Researcher: The target is an AP2 domain-containing protein from Paenibacillus.

Target sequence: MIRNKYEVLGDTTIIHVEKRNGEKFEVLIDTEDLELLDQLNMLVSVQWHRGTEDYYARMTKYISKAEGGPSYQILMLHRLIMDAQDNEEVDHKDHNTLDNRKRNLRKTLKIENCKNRSGKNSNNKTGYRNVCWIEKDKRYIVQLQVNGKNTRLGSFKDVHEAGRFADEMRKKYYGEFSGKN

Starting minibinder: VNYYEPESRFDELAIMYLYLKIESGEITEDDSILIFDDVEEERGYENDVDIEEFNEYMEELIQ

Predicted starting complex, target first:
């Protein structure tokens, strides 16, 4: 059994979550997924994520004798529900990150981090070599290795503008042998 | 395996601190989960940690 109070309302189940400061949240799941959660014997909690500026639901269990010392087992609820693999991301269609019913969830391939990597990554969500999304800044940055140092050359809100700039910078610093996008 | 890997030094210290409080019986496992959520949210980015300040913070948070 999950450790939270919950209400079954037909095909939707409401999980009640209260933070230590008394703030209360309602986390929605499909009722069919309740059995999956009950097998885990974990506590559902919500946590503010600075990068996305939203609350996310997660499940946590304390592990006193994990390999390597004490720890927690933590599962993101939306990822658990969608059976997301390490190379997959799950997001919320309507931006209500506490609505974890499958109709509100989408699973896609994870875009590889482009930090200090050469060439275009096939899973890069930007679609452009040398262009990375920086969640903290909510911007796309362009980086190249210049004289052996990873050098930030520009910052953009538009991914296609960043892509064009990256193409220009590759030609400027690497010449005509920069390869294709 | 889904064991949490701390993303900061502050989080790493908090896990060990809470472990000791659970083993001593001062807090429950569920208390530690809720406390750790708060720690991670508030201080989960800090890598340059003053141990005395850390202990004071955790003591106040647990009370």
């Amino acid at each position: 059994m999950i450790r939270n109070k919950y209400e079954v309302l037909g095909d939707t189940t409401i999980i009640h979550v209260e933070k230590r400061n008394g703030e209360k949240f309602e986390v929605l799941i499909d009722t069919e997924d309740l059995e999956l959660l009950d097998q885990l014997n974990m506590l559902v909690s919500v946590q503010w994520h600075r990068g996305t500026e939203d609350y996310y639901a997660r499940m946590t269990k304390y592990i006193s004798k994990a390999e390597g010392g004490p720890s927690y087992q933590i599962l993101m609820l939306h990822r658990l529900i969608m059976d997301a693999q390490d190379n997959e991301e799950v997001d919320h269609k309507d931006h209500n990150t506490l609505d974890n019913r499958k109709r509100n969830l989408r699973k896609t391939l994870k875009i590889e981090n482009c930090k200090n990597r050469s060439g275009k990554n096939s899973n890069n969500k930007t679609g452009y070599r040398n262009v990375c999304w920086i969640e903290k800044d909510k911007r796309y940055i362009v980086q190249l290795q210049v004289n052996g140092k990873n050098t930030r050359l520009g910052s953009f809100k538009d991914v296609h503008e960043a892509g064009r700039f990256a193409d220009e910078m590759r030609k400027k610093y690497y010449g005509e042998f920069s390869g294709k996008n | 395996v889904n064991y949490y890997e701390p993303e900061s030094r502050f989080d790493e210290l908090a896990i060990m601190y809470l472990y000791l409080k659970i083993e001593s019986g001062e807090i429950t496992e569920d208390d530690s989960i809720l406390i750790f959520d708060d720690v991670e949210e508030e201080r989960g980015y800090e890598n340059d940690v003053d141990i005395e300040e850390f202990n004071e913070y955790m003591e106040e948070l647990i009370q």

Modeller: All structures and binding effects here are predictions, not measurements, and may be mistaken.

Researcher: What does Tyr19His do in the binder's first helix?

Modeller: It is predicted to be helpful. Histidine keeps tyrosine's packing against target Pro70 and adds a hydrogen bond to target Tyr62, which may explain the gain. This design becomes the template, the running best on which edits are made.

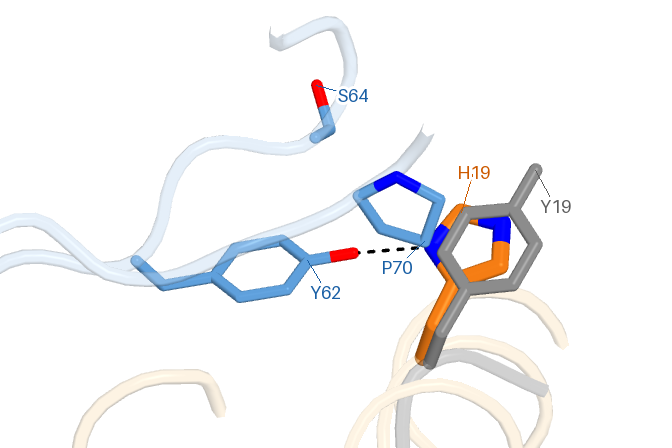
Tyr19His, with the old side chain gray, the new one orange, and target Tyr62, Ser64 and Pro70 blue. Dashes in these pictures mark polar contacts in a single prediction; some don't hold up in repeat predictions, and the text doesn't count them.

Researcher: And Glu23Asn, a turn further along?

Modeller: The calculation is indifferent, so the template stays. Neither glutamate nor the shorter, neutral asparagine holds a lasting contact with the target.

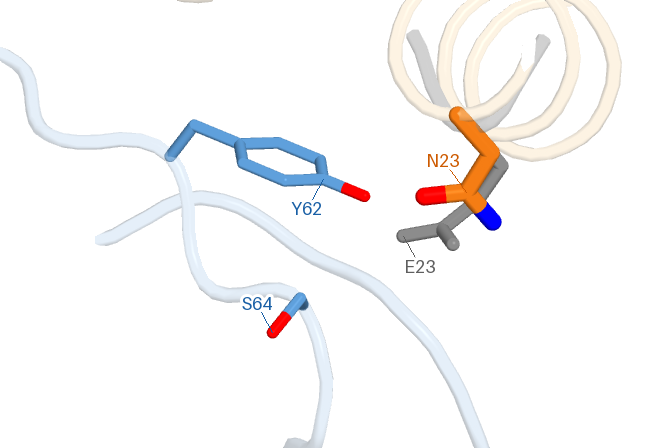
Glu23Asn with target Tyr62 and Ser64.

Researcher: What about Glu23Ala?

Modeller: It is predicted to be harmless, but is not kept. Alanine has no stable target partner either, and contacts gained by binder Ile33 and Glu41 bring no net benefit.

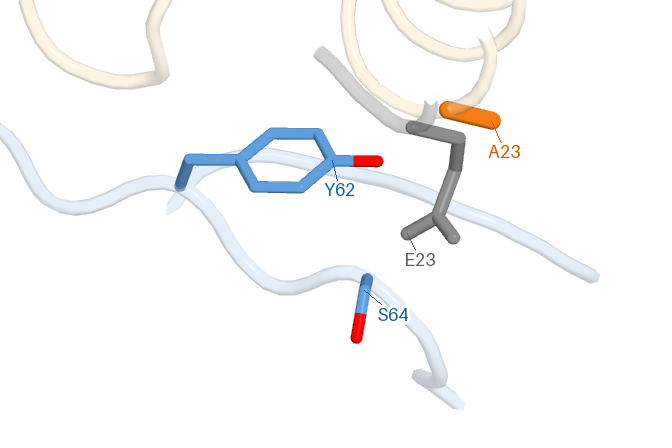
Glu23Ala with target Tyr62 and Ser64.

Researcher: How does Glu40Ile fare in the second helix?

Modeller: It is neither favored nor disfavored, and Glu40 stays. A hydrogen bond to target Gln47 and a salt bridge to target Arg58 give way to glancing contacts. Those polar links appear dispensable here.

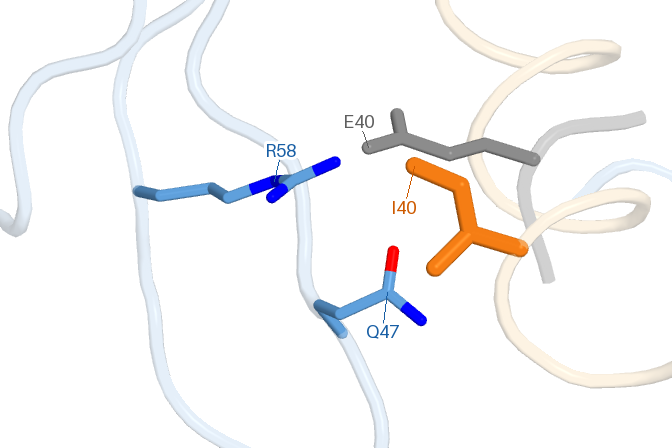
Glu40Ile with target Gln47 and Arg58.

Researcher: And Ile33Tyr, in the same helix?

Modeller: The calculation strongly disfavors it. Both side chains lie against target Leu43, Thr60 and Tyr72, but the binder shifts, rearranging the contacts of its N-terminal loop. The larger ring may fit poorly in isoleucine's space.

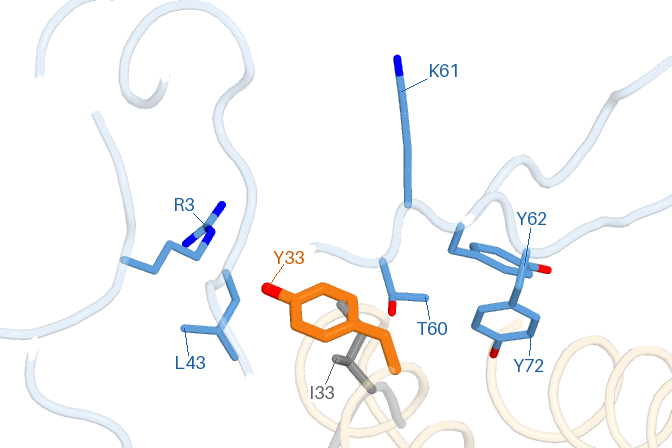
Ile33Tyr with target Leu43, Thr60 and Tyr72.

Researcher: What does Tyr3Phe do in that loop?

Modeller: It is predicted to be harmless, with no gain to carry forward. Without its hydroxyl, the ring still meets target Ile63 but loses target Ala66.

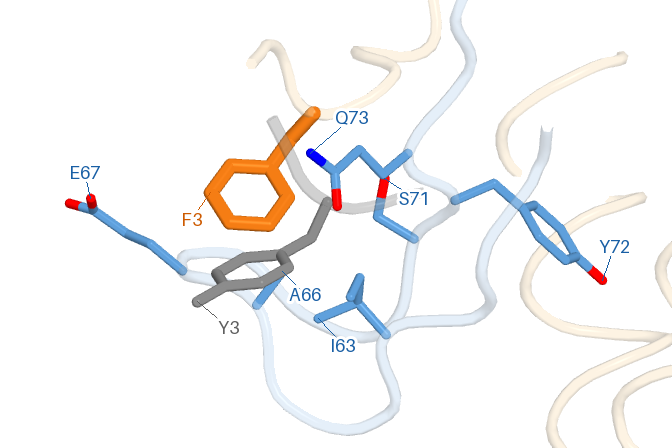
Tyr3Phe with target Ile63 and Ala66.

Researcher: What about Ile35Glu, in the second helix?

Modeller: It is predicted to be very harmful. Isoleucine rests against target Arg20. Glutamate might seem a natural partner for arginine, but the variant cannot be placed reliably on the target, so contacts cannot explain the loss.

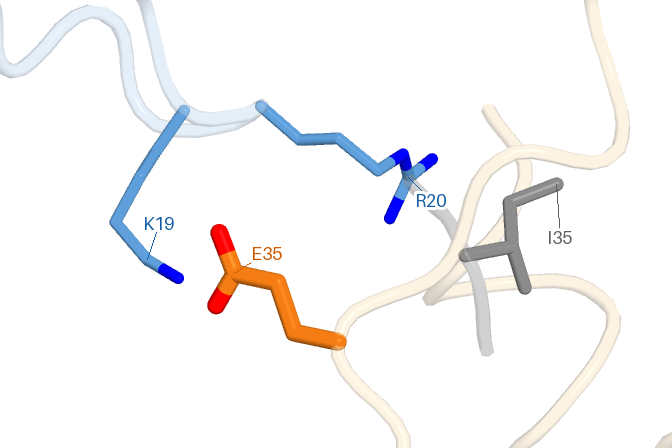
Ile35Glu laid onto the earlier design's pose, with target Lys19 and Arg20.

Researcher: And Asp38Pro, further along that helix?

Modeller: It is heavily disfavored. Aspartate forms a salt bridge with target Arg20, whereas the proline variant's placement is uncertain. Proline removes both the charge and a backbone hydrogen-bond donor, so it may also disrupt the helix.

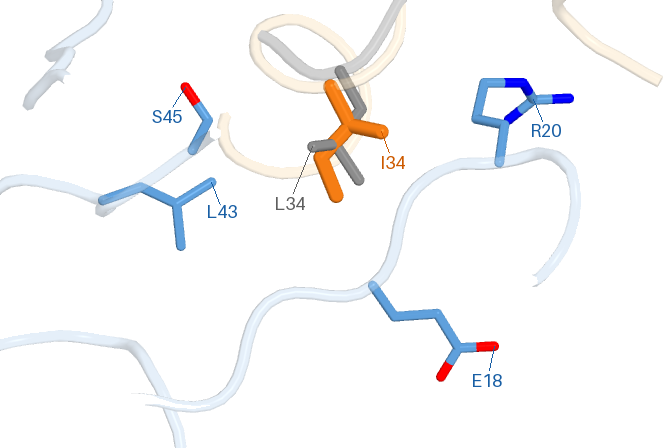
Asp38Pro laid onto the earlier design's pose, with target Lys19 and Arg20.

Researcher: How does Ile15Ala fare in the first helix?

Modeller: The calculation favors it, and it joins the template. Alanine still touches target Tyr72, but the binder shifts. Binder Tyr3 leaves target Ile63 and Ala66 for Leu75, binder Tyr4 trades a hydrogen bond to target Ser71 for backbone pairing with target Ile74, and binder Asn2 bonds to the backbone of target Ala84. The smaller side chain may let the binder settle differently. Similar loop contacts accompany Ile33Tyr, however, so they alone guarantee nothing.

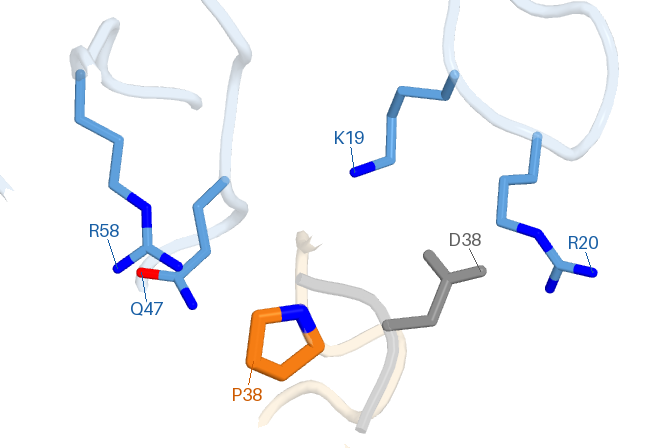

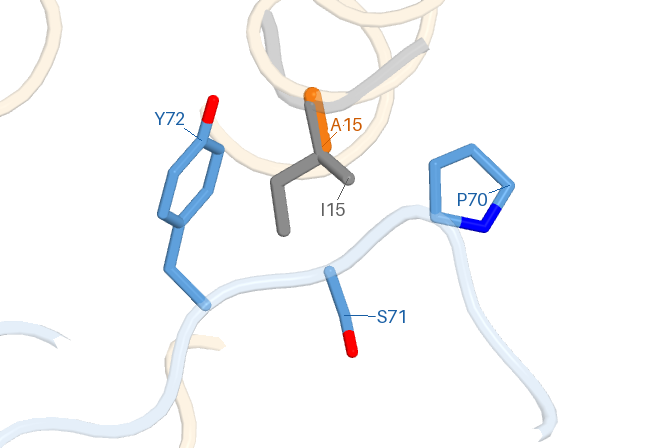

Ile15Ala with target Pro70, Ser71 and Tyr72, the old binder laid onto the new pose.

Researcher: What does His19Ser do?

Modeller: It is predicted to be harmful. Serine touches target Tyr62 and Pro70 but loses histidine's hydrogen bond to Tyr62 and its contact with target Lys65. Tyrosine also lacks that bond, suggesting that histidine's reach and geometry suit this spot.

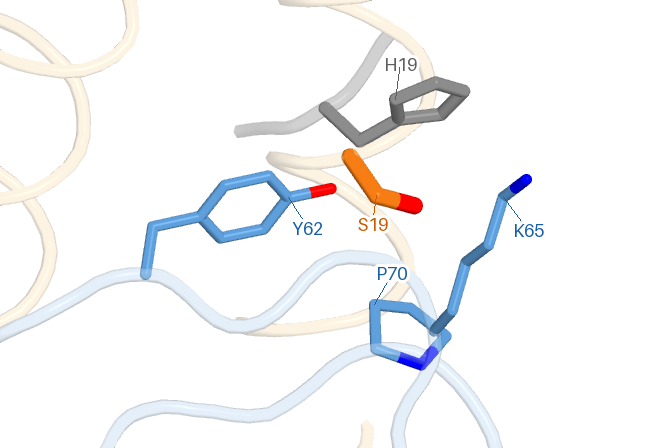
His19Ser with target Tyr62, Lys65 and Pro70.

Researcher: And its neighbor, Leu18Gln?

Modeller: The calculation strongly disfavors it. Leucine's packing against target Tyr72 becomes a hydrogen bond to the same residue. That bond probably cannot repay the loss of nonpolar surface beside the ring.

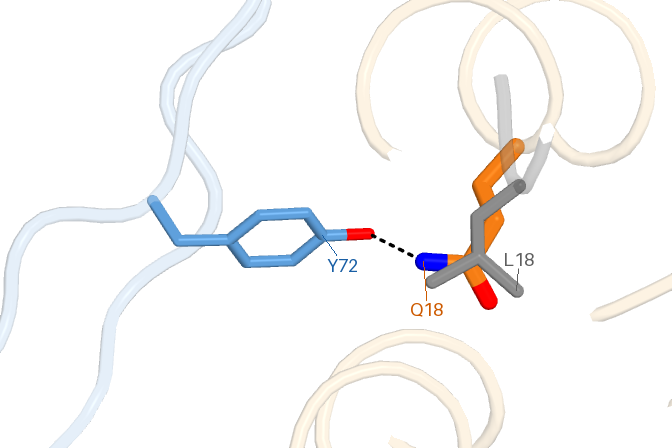
Leu18Gln with target Tyr72.

Researcher: What does Tyr3Phe do on the current template?

Modeller: Here it is predicted to be helpful, and it is kept. Since the shift, tyrosine lies against target Met42, Gln73 and Leu75. Phenylalanine keeps these and adds target Lys61 and Ile74, while binder Tyr4 gains target Met76. Dropping the hydroxyl probably lets the ring sit more snugly in this new site, which would explain why the same edit is neutral in the earlier pose.

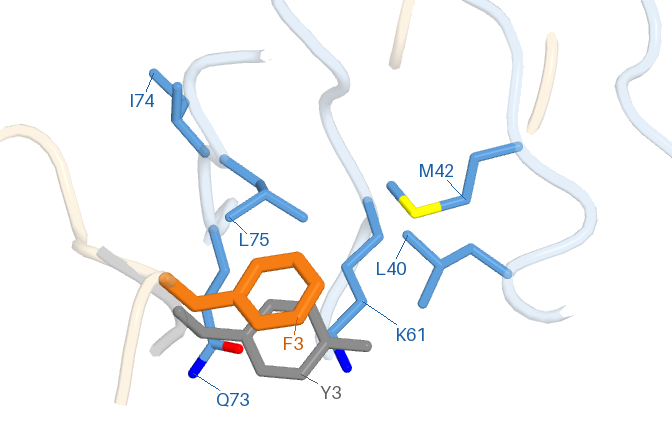
Tyr3Phe with target Met42, Lys61, Gln73, Ile74 and Leu75.

Researcher: What about Glu46Asp, in the loop after the second helix?

Modeller: It is predicted to be very harmful. Glutamate has no lasting target contact, while aspartate gains a salt bridge to target Arg139. Binder Phe3, Glu5 and His19 lose contacts as others appear, so the bridge may come at a cost elsewhere, but the cause is unclear.

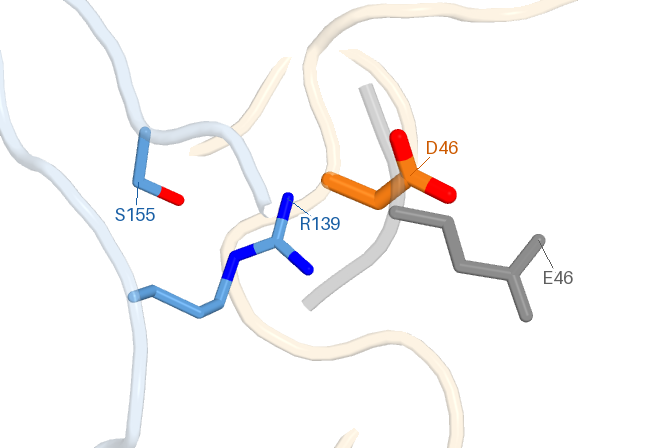
Glu46Asp with target Arg139 and Ser155.

Researcher: And Asn47Asp, beside it?

Modeller: It is disfavored. Asparagine only grazes target Arg139 and Ser155, whereas aspartate meets target Gly154 and hydrogen-bonds to the backbone of Ser155. Meanwhile, binder Glu5 loses target Ser71 and binder Ile33 loses target Lys61, which may outweigh the local gain.

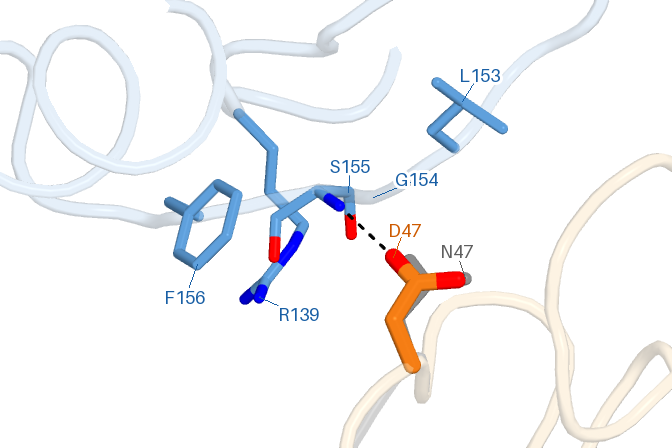
Asn47Asp with target Arg139, Gly154 and Ser155.

Researcher: How does Phe36Tyr fare in the second helix?

Modeller: This edit is predicted to be harmful. Either ring rests against target Tyr72, but binder His19 loses target Lys65 and binder Ile33 loses target Lys61. The added hydroxyl may be awkward to accommodate in this packed patch.

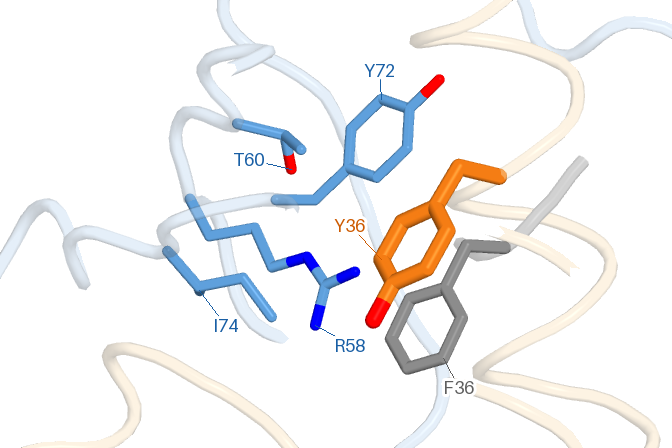
Phe36Tyr with target Arg58, Thr60, Tyr72 and Ile74.

Researcher: What about Arg9Tyr, in the first helix?

Modeller: The calculation disfavors it by a wide margin. Neither residue steadily engages the target. Binder Glu42 and Tyr45 lose their hold on target Arg50, suggesting an indirect effect that local contacts do not explain.

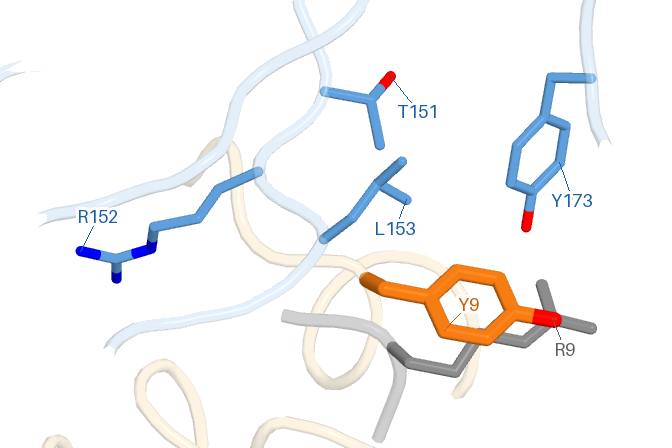
Arg9Tyr with target Thr151, Arg152, Leu153 and Tyr173.

Researcher: And the trial of Glu40Phe, in the second helix?

Modeller: It is disfavored. Phenylalanine replaces the polar links to target Gln47 and Arg58 with packing against target Gln47 and Ile74, while binder Ile33 loses target Lys61 and Tyr72. Isoleucine gives up the same links harmlessly on an earlier template, so the ring's bulk or the changed pose may be responsible.

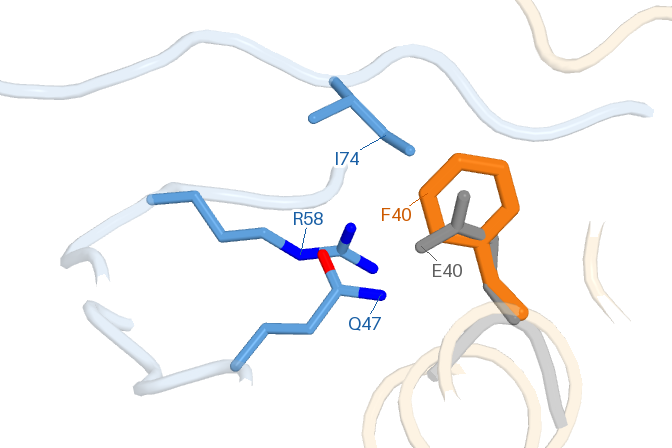
Glu40Phe with target Gln47, Arg58 and Ile74.

Researcher: Which design is best overall?

Modeller: The template carrying Tyr3Phe/Ile15Ala/Tyr19His. The calculation strongly favors it over the start and models its interface with confidence.

Final sequence: VNFYEPESRFDELAAMYLHLKIESGEITEDDSILIFDDVEEERGYENDVDIEEFNEYMEELIQ

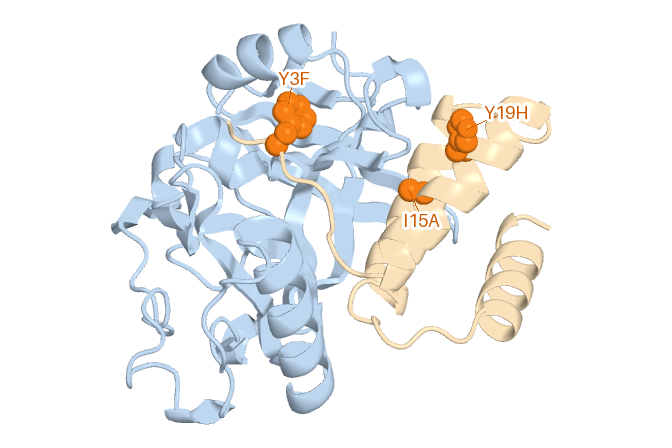
The final complex, with the target pale blue, the binder pale orange and the Tyr3Phe/Ile15Ala/Tyr19His side chains as orange spheres.

Researcher: What does this target want from a binder?

Modeller: The predictions favor well-sized nonpolar side chains around target Tyr72: a small alanine at binder position 15, leucine at 18, isoleucine at 33 and phenylalanine at 36. They favor histidine at binder position 19, hydrogen-bonded to target Tyr62. In the shifted pose, they prefer binder Phe3 against target Met42 and Leu75, beside the backbone pairing of binder Tyr4 with target Ile74.

Acidic residues on the binder's second helix meet the target's basic ones: Asp30 pairs with target Arg3, Asp37 and Glu40 with target Arg58, Asp38 with target Arg20, and Glu41 with target Lys19. The trials do not establish that each bridge is needed, and binder position 40 tolerates isoleucine in the earlier pose. Binder position 23 accepts both replacements tried.

The predictions argue against larger rings at binder positions 33 and 40, added polarity at 18, 35 and 36, proline at 38 and tyrosine at 9. They also disfavor aspartate at 46 or 47, where new local bonds come with a poorer design overall.